# Minibinder design against an actinomycete FCD domain-containing protein

The starting design was an 88-residue helical minibinder that lay against its target, an FCD domain-containing protein from Actinomycetes, through helices 2, 3 and 4. All structures here were computed, and every effect on binding was a call based on how a modelled interface scored, with nothing measured.

Target sequence (possibly one domain of the protein): MGWADHYRRRDALDAVLSDARRDPSAPLIVDPDVFGSLHELLLALDHRWQNKLTARMESARLDGHMDEDRVTAELAAEEPVLRAVLDAHLSLGSYRTVGMTP

Starting design: MIEELLEKFLRLLLDAVKKGEPLSSLKKEFEKPIREYVEPNSKDDVTEEIEELLFYLIEVVEDQEDRGEVENIEKILRKIIEKFIKRQ

In silico complex, binder last:
């Protein structure tokens, strides 16, 4: 269901990113009470990135300054640990397979 | 119908931004219009999709507030809602 799980997941993601700050490529700490697997954690982190990016793209369109590369770079600068964790860990799994990543 | 529900979500979100209230505290305020929408239609499986949209809207608001970019929140949320409605 909904509210408590939503905020517990958000807090768990924040904790993962806080712990990863020193070394985003190190093995991630997966709270088994919140995430069933490392894969589920990585999908949740990727979903957070995609949600933030989508909203910022819409904000940029409203401002008349839509440049997808610039918006992506700005998000990466504001969320550097999130981007670094995704770069390090998504490229280790099936997302590295050429032709499998959309 | 769904448009009325999503307009209520929008107003609750914008009111919370204006008052500086934490969105995490608004559970009952969001659950009431969801129930009012679901009960006449007897459609429990619709609740999951609506809640997913609501939590996406909440994440957008929280991101924009963290950036200090509150000026366009209503327009952004309306666009997200429009896209959701068109998929229905």
């Amino acid at each position: 269901m909904g509210w408590a799980d939503h905020y517990r997941r958000r807090d768990a993601l924040d904790a993962v990113l806080s712990d990863a700050r020193r070394d985003p490529s190190a093995p991630l700490i997966v709270d088994p009470d919140v995430f069933g697997s490392l894969h589920e954690l990585l999908l949740a982190l990727d979903h957070r990135w995609q949600n933030k990016l989508t909203a910022r793209m819409e904000s940029a369109r409203l401002d008349g300054h839509m440049d997808e590369d610039r918006v992506t770079a700005e998000l990466a600068a504001e969320e550097p640990v999130l981007r670094a964790v995704l770069d390090a860990h998504l490229s280790l799994g099936s997302y590295r397979t050429v032709g499998m990543t959309p | 119908m769904i448009e009325e529900l999503l307009e209520k979500f929008l107003r609750l979100l914008l009111d919370a931004v204006k008052k500086g209230e934490p969105l995490s505290s608004l559970k009952k305020e969001f659950e009431k219009p969801i129930r009012e929408y679901v009960e006449p239609n007897s459609k429990d499986d619709v609740t999951e999709e609506i809640e997913e949209l609501l939590f996406y809207l909440i994440e957008v608001v929280e991101d924009q507030e963290d950036r200090g970019e509150v000026e366009n929140i209503e327009k952004i949320l309306r666009k997200i809602i429009e896209k959701f409605i068109k998929r229905q």

At one end of the site, binder K27, F30, L54, F55 and I58 surrounded target W3, with binder S24 against target Y7. In the middle, binder E59 hydrogen-bonded to target N51, while binder E62 formed a salt bridge with target R10 and binder D63 with target K52 and R56. At the other end, the binder's helix 4 rested on target E58, S59 and L62. Each step applied several replacements to the running best.

Step 1. L26→I/F55→I/R67→L lowered predicted affinity. Binder L26 had only grazed target W3, F55 had covered target G2, W3 and H6, and R67 had paired with target E78 while sitting near the like-charged target R56. The variant could not be placed with confidence, so its new contacts were unknown. Losing an aromatic surface and a salt bridge together may have been costly. The starting design remained the running best.

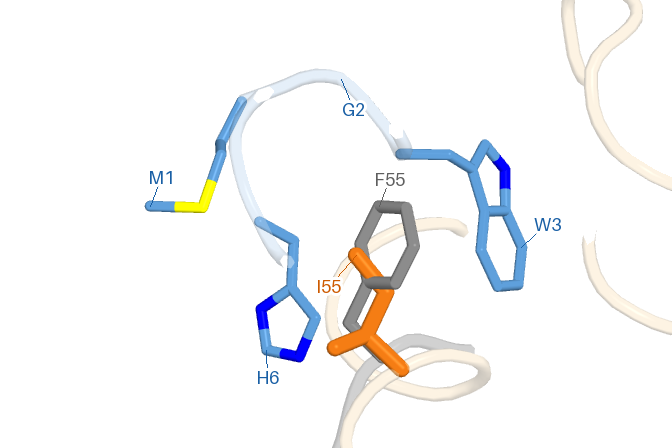
F55→I beside target G2, W3 and H6, with the old side chain gray, the new one orange and target residues blue. Throughout, dashed lines are the polar contacts of just the one model drawn; some don't hold up in repeat predictions, and the text doesn't count them.

Step 2. K27→M/I58→S/E62→L/K75→G gave much lower predicted affinity. Binder K27 and I58 had lain against target W3, and K75 against target L62. Leucine could not reproduce the salt bridge from binder E62 to target R10, and glycine tends to loosen a helix. Either may have contributed, but no reliable pose emerged, and the set was dropped.

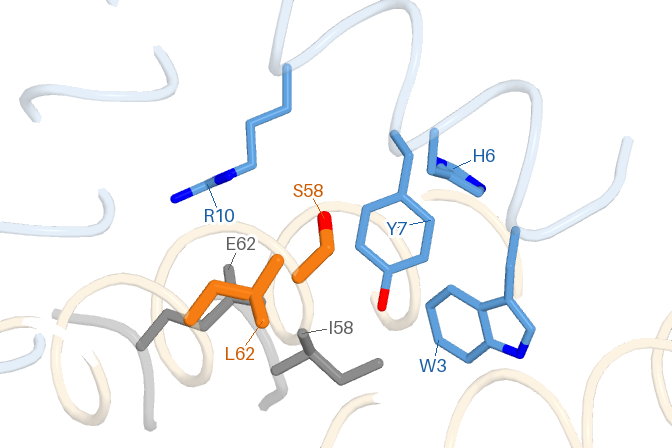
E62→L and I58→S with target W3, H6, Y7 and R10.

Step 3. With K27→Y/E51→R/L54→Q/D63→V, predicted affinity fell far below the running best. Binder K27 and L54 had flanked target W3, while E51 had scarcely reached target M1. Valine removed the charge that binder D63 had offered to target K52 and R56, and glutamine put a polar group where leucine had met the tryptophan. Both were plausible liabilities, though the binding mode was too uncertain to tell. Nothing was kept.

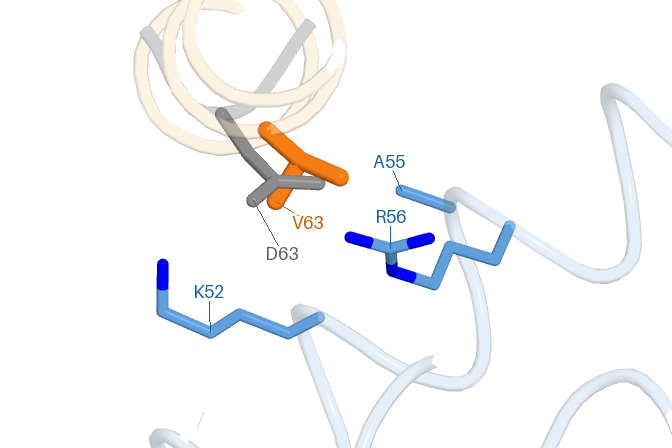
D63→V near target K52, A55 and R56.

Step 4. Predicted affinity was much lower for F55→Y/D63→E/R67→Y. The replacements added a hydroxyl to the binder ring beside target G2, W3 and H6, lengthened the acid facing target K52 and R56, and removed the partner of target E78. The first two were chemically modest, and without a dependable pose the size of the drop went unexplained. The starting design stayed in place.

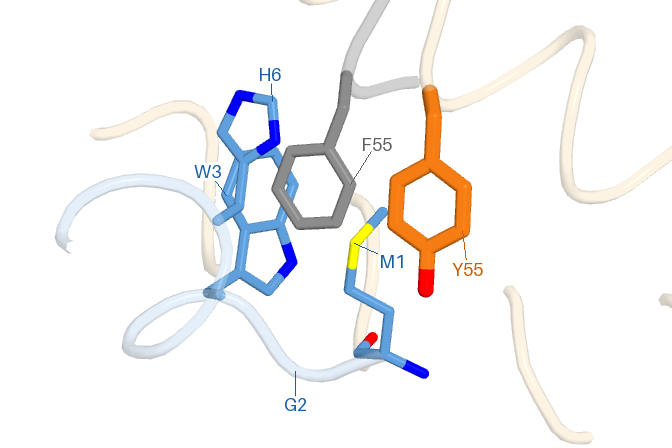
F55→Y next to target M1, G2, W3 and H6.

Step 5. K27→H/E51→M/Y56→K/D63→E raised predicted affinity. Binder H27 kept the contact with target W3, and M51 now packed on that ring, where E51 had only brushed target M1. Binder Y56 had simply leaned on target N51, whereas K56 hydrogen-bonded to it and also touched target T54. Binder E63 kept both salt bridges and added packing against target K52 and A55. Binder F30 lost its contact with target W3, and R67 its bridge to target E78. Longer, flexible side chains may have reached the surface better, but no single replacement could be credited, and D63→E had also been part of the loss in step 4. This variant became the running best.

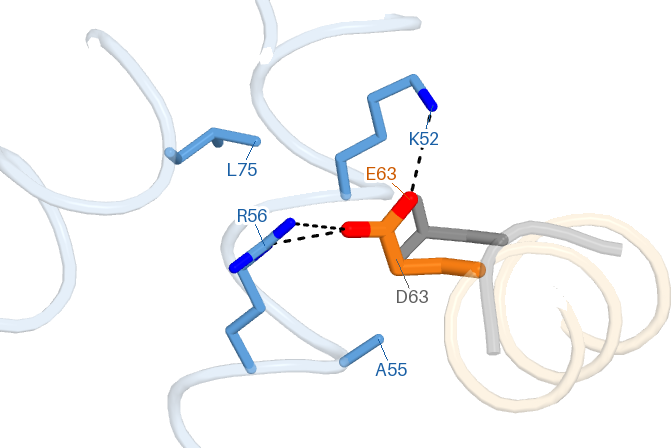
D63→E among target K52, A55, R56 and L75.

Step 6. I34→W/E59→P/E62→H sharply lowered predicted affinity. Binder I34 had been at the fringe of target W3, while E59 and E62 had held target N51 and R10. No trustworthy pose was found. Proline probably disturbed helix 3 as well as removing a hydrogen bond, and histidine lacked the negative charge that suits an arginine. The set was discarded.

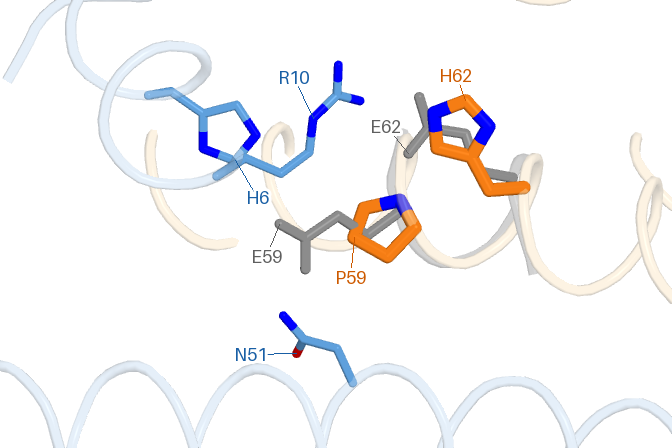
E59→P and E62→H facing target H6, R10 and N51.

Step 7. For F9→W/E31→L/F55→V/V60→A, predicted affinity was far lower. Binder F9 and F55 had touched target W3, F55 also reaching target H6, while E31 had made only marginal contact. Binder V60 had covered target A55. Enlarging one side chain near the tryptophan while shrinking two on helix 3 may have spoiled the fit, but the placement was too uncertain to confirm it. The step 5 design carried on.

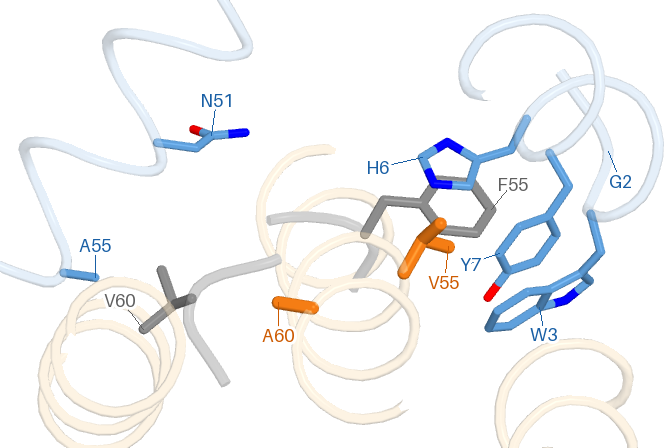
F55→V and V60→A, laid onto the earlier pose, with target W3, H6 and A55.

Step 8. L23→M/H27→F/E62→L also came out with much lower predicted affinity. Binder L23 had hardly met target Y7, and H27 had rested on target W3. Phenylalanine kept a ring but gave up histidine's hydrogen-bonding ability. As in steps 2 and 6, the acid facing target R10 was gone and the complex was poorly defined, which suggested that this salt bridge mattered without isolating it. None of the three was retained.

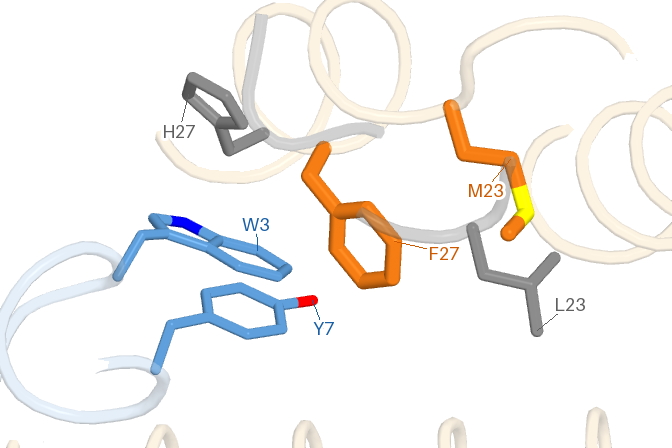
H27→F and L23→M, overlaid on the earlier pose, beside target W3 and Y7.

Step 9. Predicted affinity dropped steeply with E59→W/E63→R/I76→Y. Bulky rings replaced binder E59, the hydrogen-bond partner of target N51, and I76, which had fitted against target E58, S59 and L62. Arginine at binder position 63 brought positive charge to the position facing target K52 and R56. Repulsion and crowding were likely causes, although no credible pose was available to show them. The running best was unchanged.

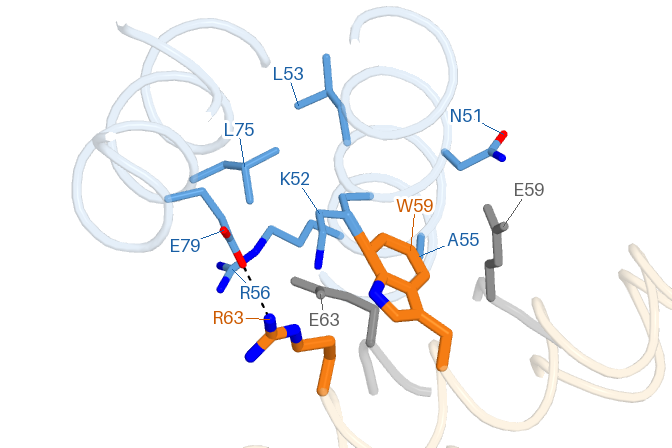
E59→W and E63→R near target N51, K52, A55 and R56.

Step 10. E31→D/F55→L/K79→Y led to much lower predicted affinity. Binder D31 gained a hydrogen bond to target W3, L55 added target Y7 to the old contacts with W3 and H6, and Y79 packed on target E58, which K79 had only skimmed. Elsewhere, binder S24 left target Y7, I58 left target W3, and E59 lost its hydrogen bond to target N51. That lost bond may have mattered, but the mix of gains and losses did not clearly explain so large a drop. The variant was set aside.

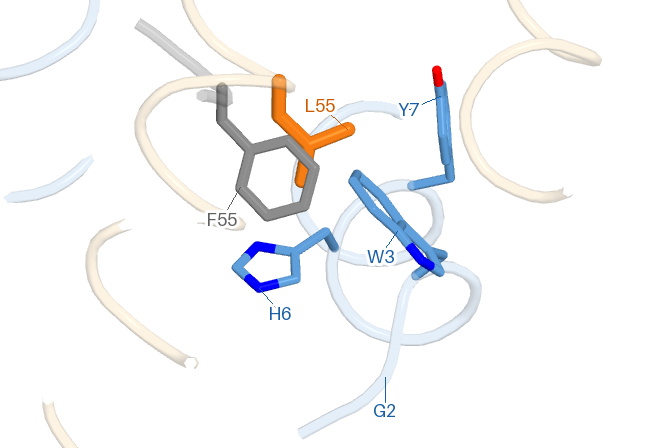
F55→L against target G2, W3, H6 and Y7.

Step 11. F55→W/E59→D/E63→K/R67→L left predicted affinity far lower, and no convincing pose was obtained. The binder's ring beside target W3 and H6 grew, its acid reaching to target N51 shortened, and its arginine lying on target R56 became a leucine. As in step 9, binder position 63 turned positive opposite target K52 and R56, so charge repulsion was again a reasonable suspect. The step 5 design was retained.

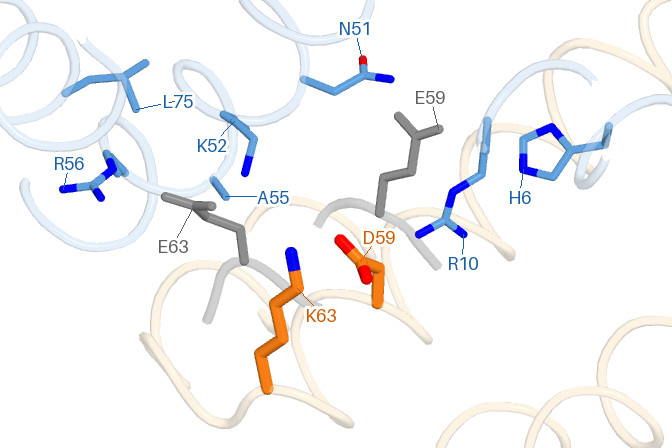
E63→K and E59→D, placed on the earlier pose, with target N51, K52 and R56.

Step 12. With I34→W/F55→N/E59→Q, predicted affinity was about the same. Binder W34 found no lasting contact, and N55 kept target H6 but lost target W3, which binder F30 now touched. Binder Q59 preserved the hydrogen bond to target N51 and packed against it. This suggested that length and hydrogen bonding counted for more than charge at position 59, and that position 55 need not be aromatic. The variant did not displace the running best.

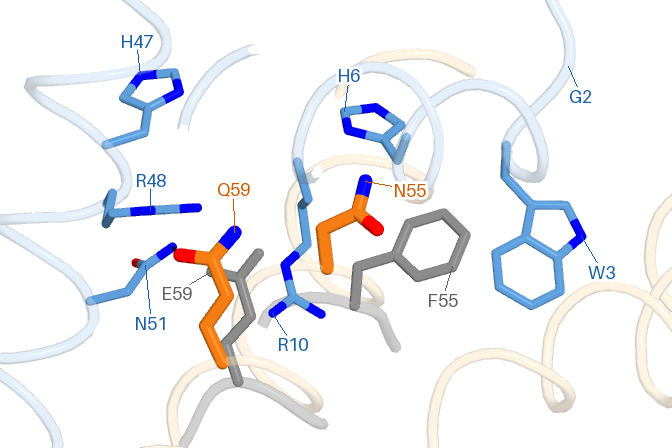
E59→Q and F55→N with target W3, H6 and N51.

Step 13. A large fall in predicted affinity followed E59→K/V60→A/Q64→H/I76→N. Binder E59 had bonded to target N51, V60 and Q64 had covered target A55, with Q64 also bonding to target S59, and I76 had lain on target E58, S59 and L62. Alanine and asparagine offered less nonpolar surface, and lysine could not accept a hydrogen bond. These may have added up, but the pose was unresolved. The set was not carried forward.

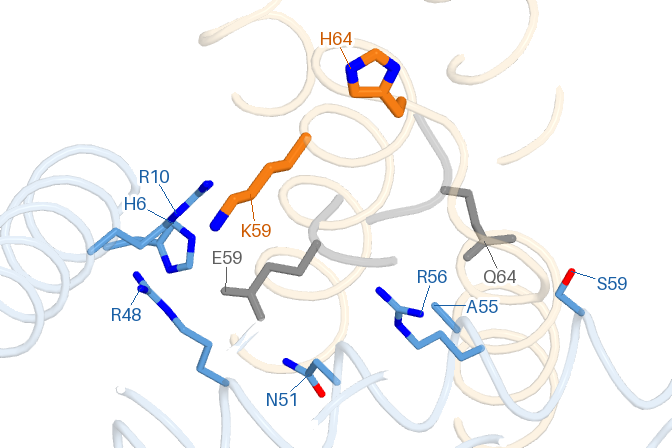
Q64→H and E59→K, superimposed on the earlier pose, near target N51, A55 and S59.

Step 14. M51→L/F55→S/N72→G/K75→V made predicted affinity much lower. Binder M51 and F55 had packed on target W3, and N72 and K75 on target L62, so both ends of the interface changed at once. Glycine and valine may also have weakened helix 4. With no firm placement, the cause stayed open, and the running best held.

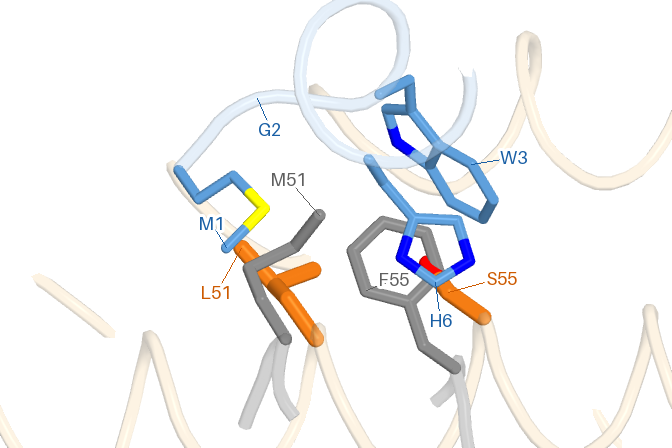
F55→S and M51→L, laid onto the earlier pose, by target G2, W3 and H6.

Step 15. Predicted affinity was higher with F55→I/I58→S/Q64→L. Binder I55 kept target H6 but no longer packed on target W3, while S58 still touched that ring. Binder L64 stayed on target A55 and gave up glutamine's hydrogen bond to target S59, which binder E69 now supplied. Binder K79 also settled against target E58. Leucine's nonpolar surface may have suited the alanine, though it was not tested alone. F55→I and I58→S had appeared in the losses of steps 1 and 2, so those losses could not simply be blamed on them. All three were carried forward in the new running best.

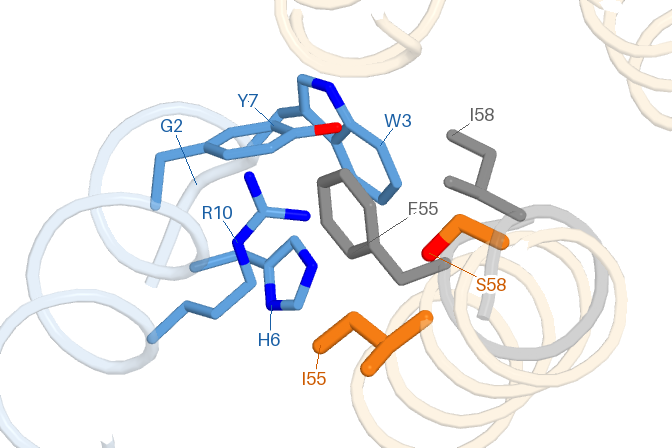
F55→I and I58→S beside target W3, H6 and Y7.

Step 16. K28→F/E69→K/N72→H/I81→V gave higher predicted affinity. Binder K28 had made no steady contact, whereas F28 packed on target W3, A4 and Y7. Nearby, binder H27 gained a backbone hydrogen bond with target W3 and a hydrogen bond to target Y7. In the binder's loop, K69 traded the bond to target S59 for a salt bridge with target D63. Binder H72 kept the contact with target L62 and hydrogen-bonded to target S59 and D63, while position 81 remained off the interface. Better aromatic packing at one end and polar pairing at the other probably contributed, in unknown shares. The set was kept.

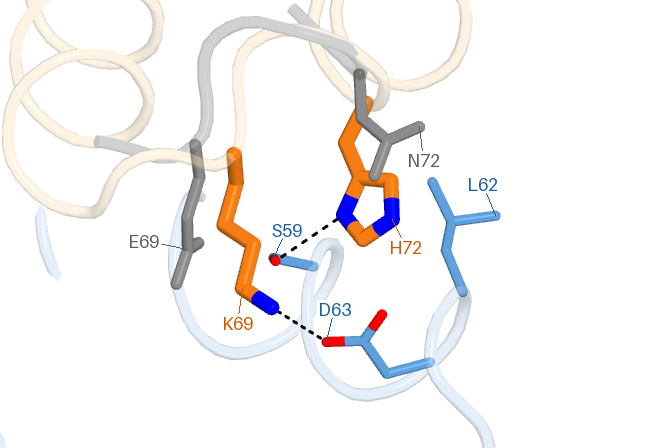
N72→H and E69→K with target S59, L62 and D63.

The step 16 design was the best overall, combining the replacements of steps 5, 15 and 16. Its interface was modelled with confidence, and its predicted affinity was far higher than that of the start.

Final design: MIEELLEKFLRLLLDAVKKGEPLSSLHFEFEKPIREYVEPNSKDDVTEEIMELLIKLSEVVEELEDRGKVEHIEKILRKIVEKFIKRQ

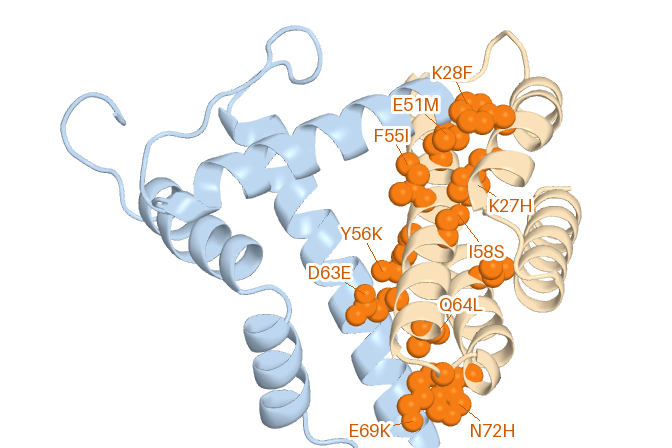
The final complex, with the target pale blue, the binder pale orange and the side chains that differ from the start shown as orange spheres.

The predictions favored a binder that enclosed target W3 and Y7 with rings and nonpolar side chains, here H27, F28, M51, L54 and I55, with the histidine adding hydrogen bonds. Position 55 did not need a ring, and its outcomes varied with the accompanying replacements. Along binder helix 3, they favored K56 and a glutamate or glutamine at 59 for hydrogen bonding to target N51, acids at 62 and 63 for target R10, K52 and R56, and nonpolar V60 and L64 over target A55. At the far end, binder K69 and H72 complemented target D63 and S59, while K75 and I76 covered target L62.

The predictions went against sets that removed the acid at binder position 62 or 63, put a positive charge at 63, shrank V60, replaced I76, or introduced proline or glycine into the contacting helices. Because every replacement was tried in combination, these were patterns across variants, and no single residue was shown to be essential.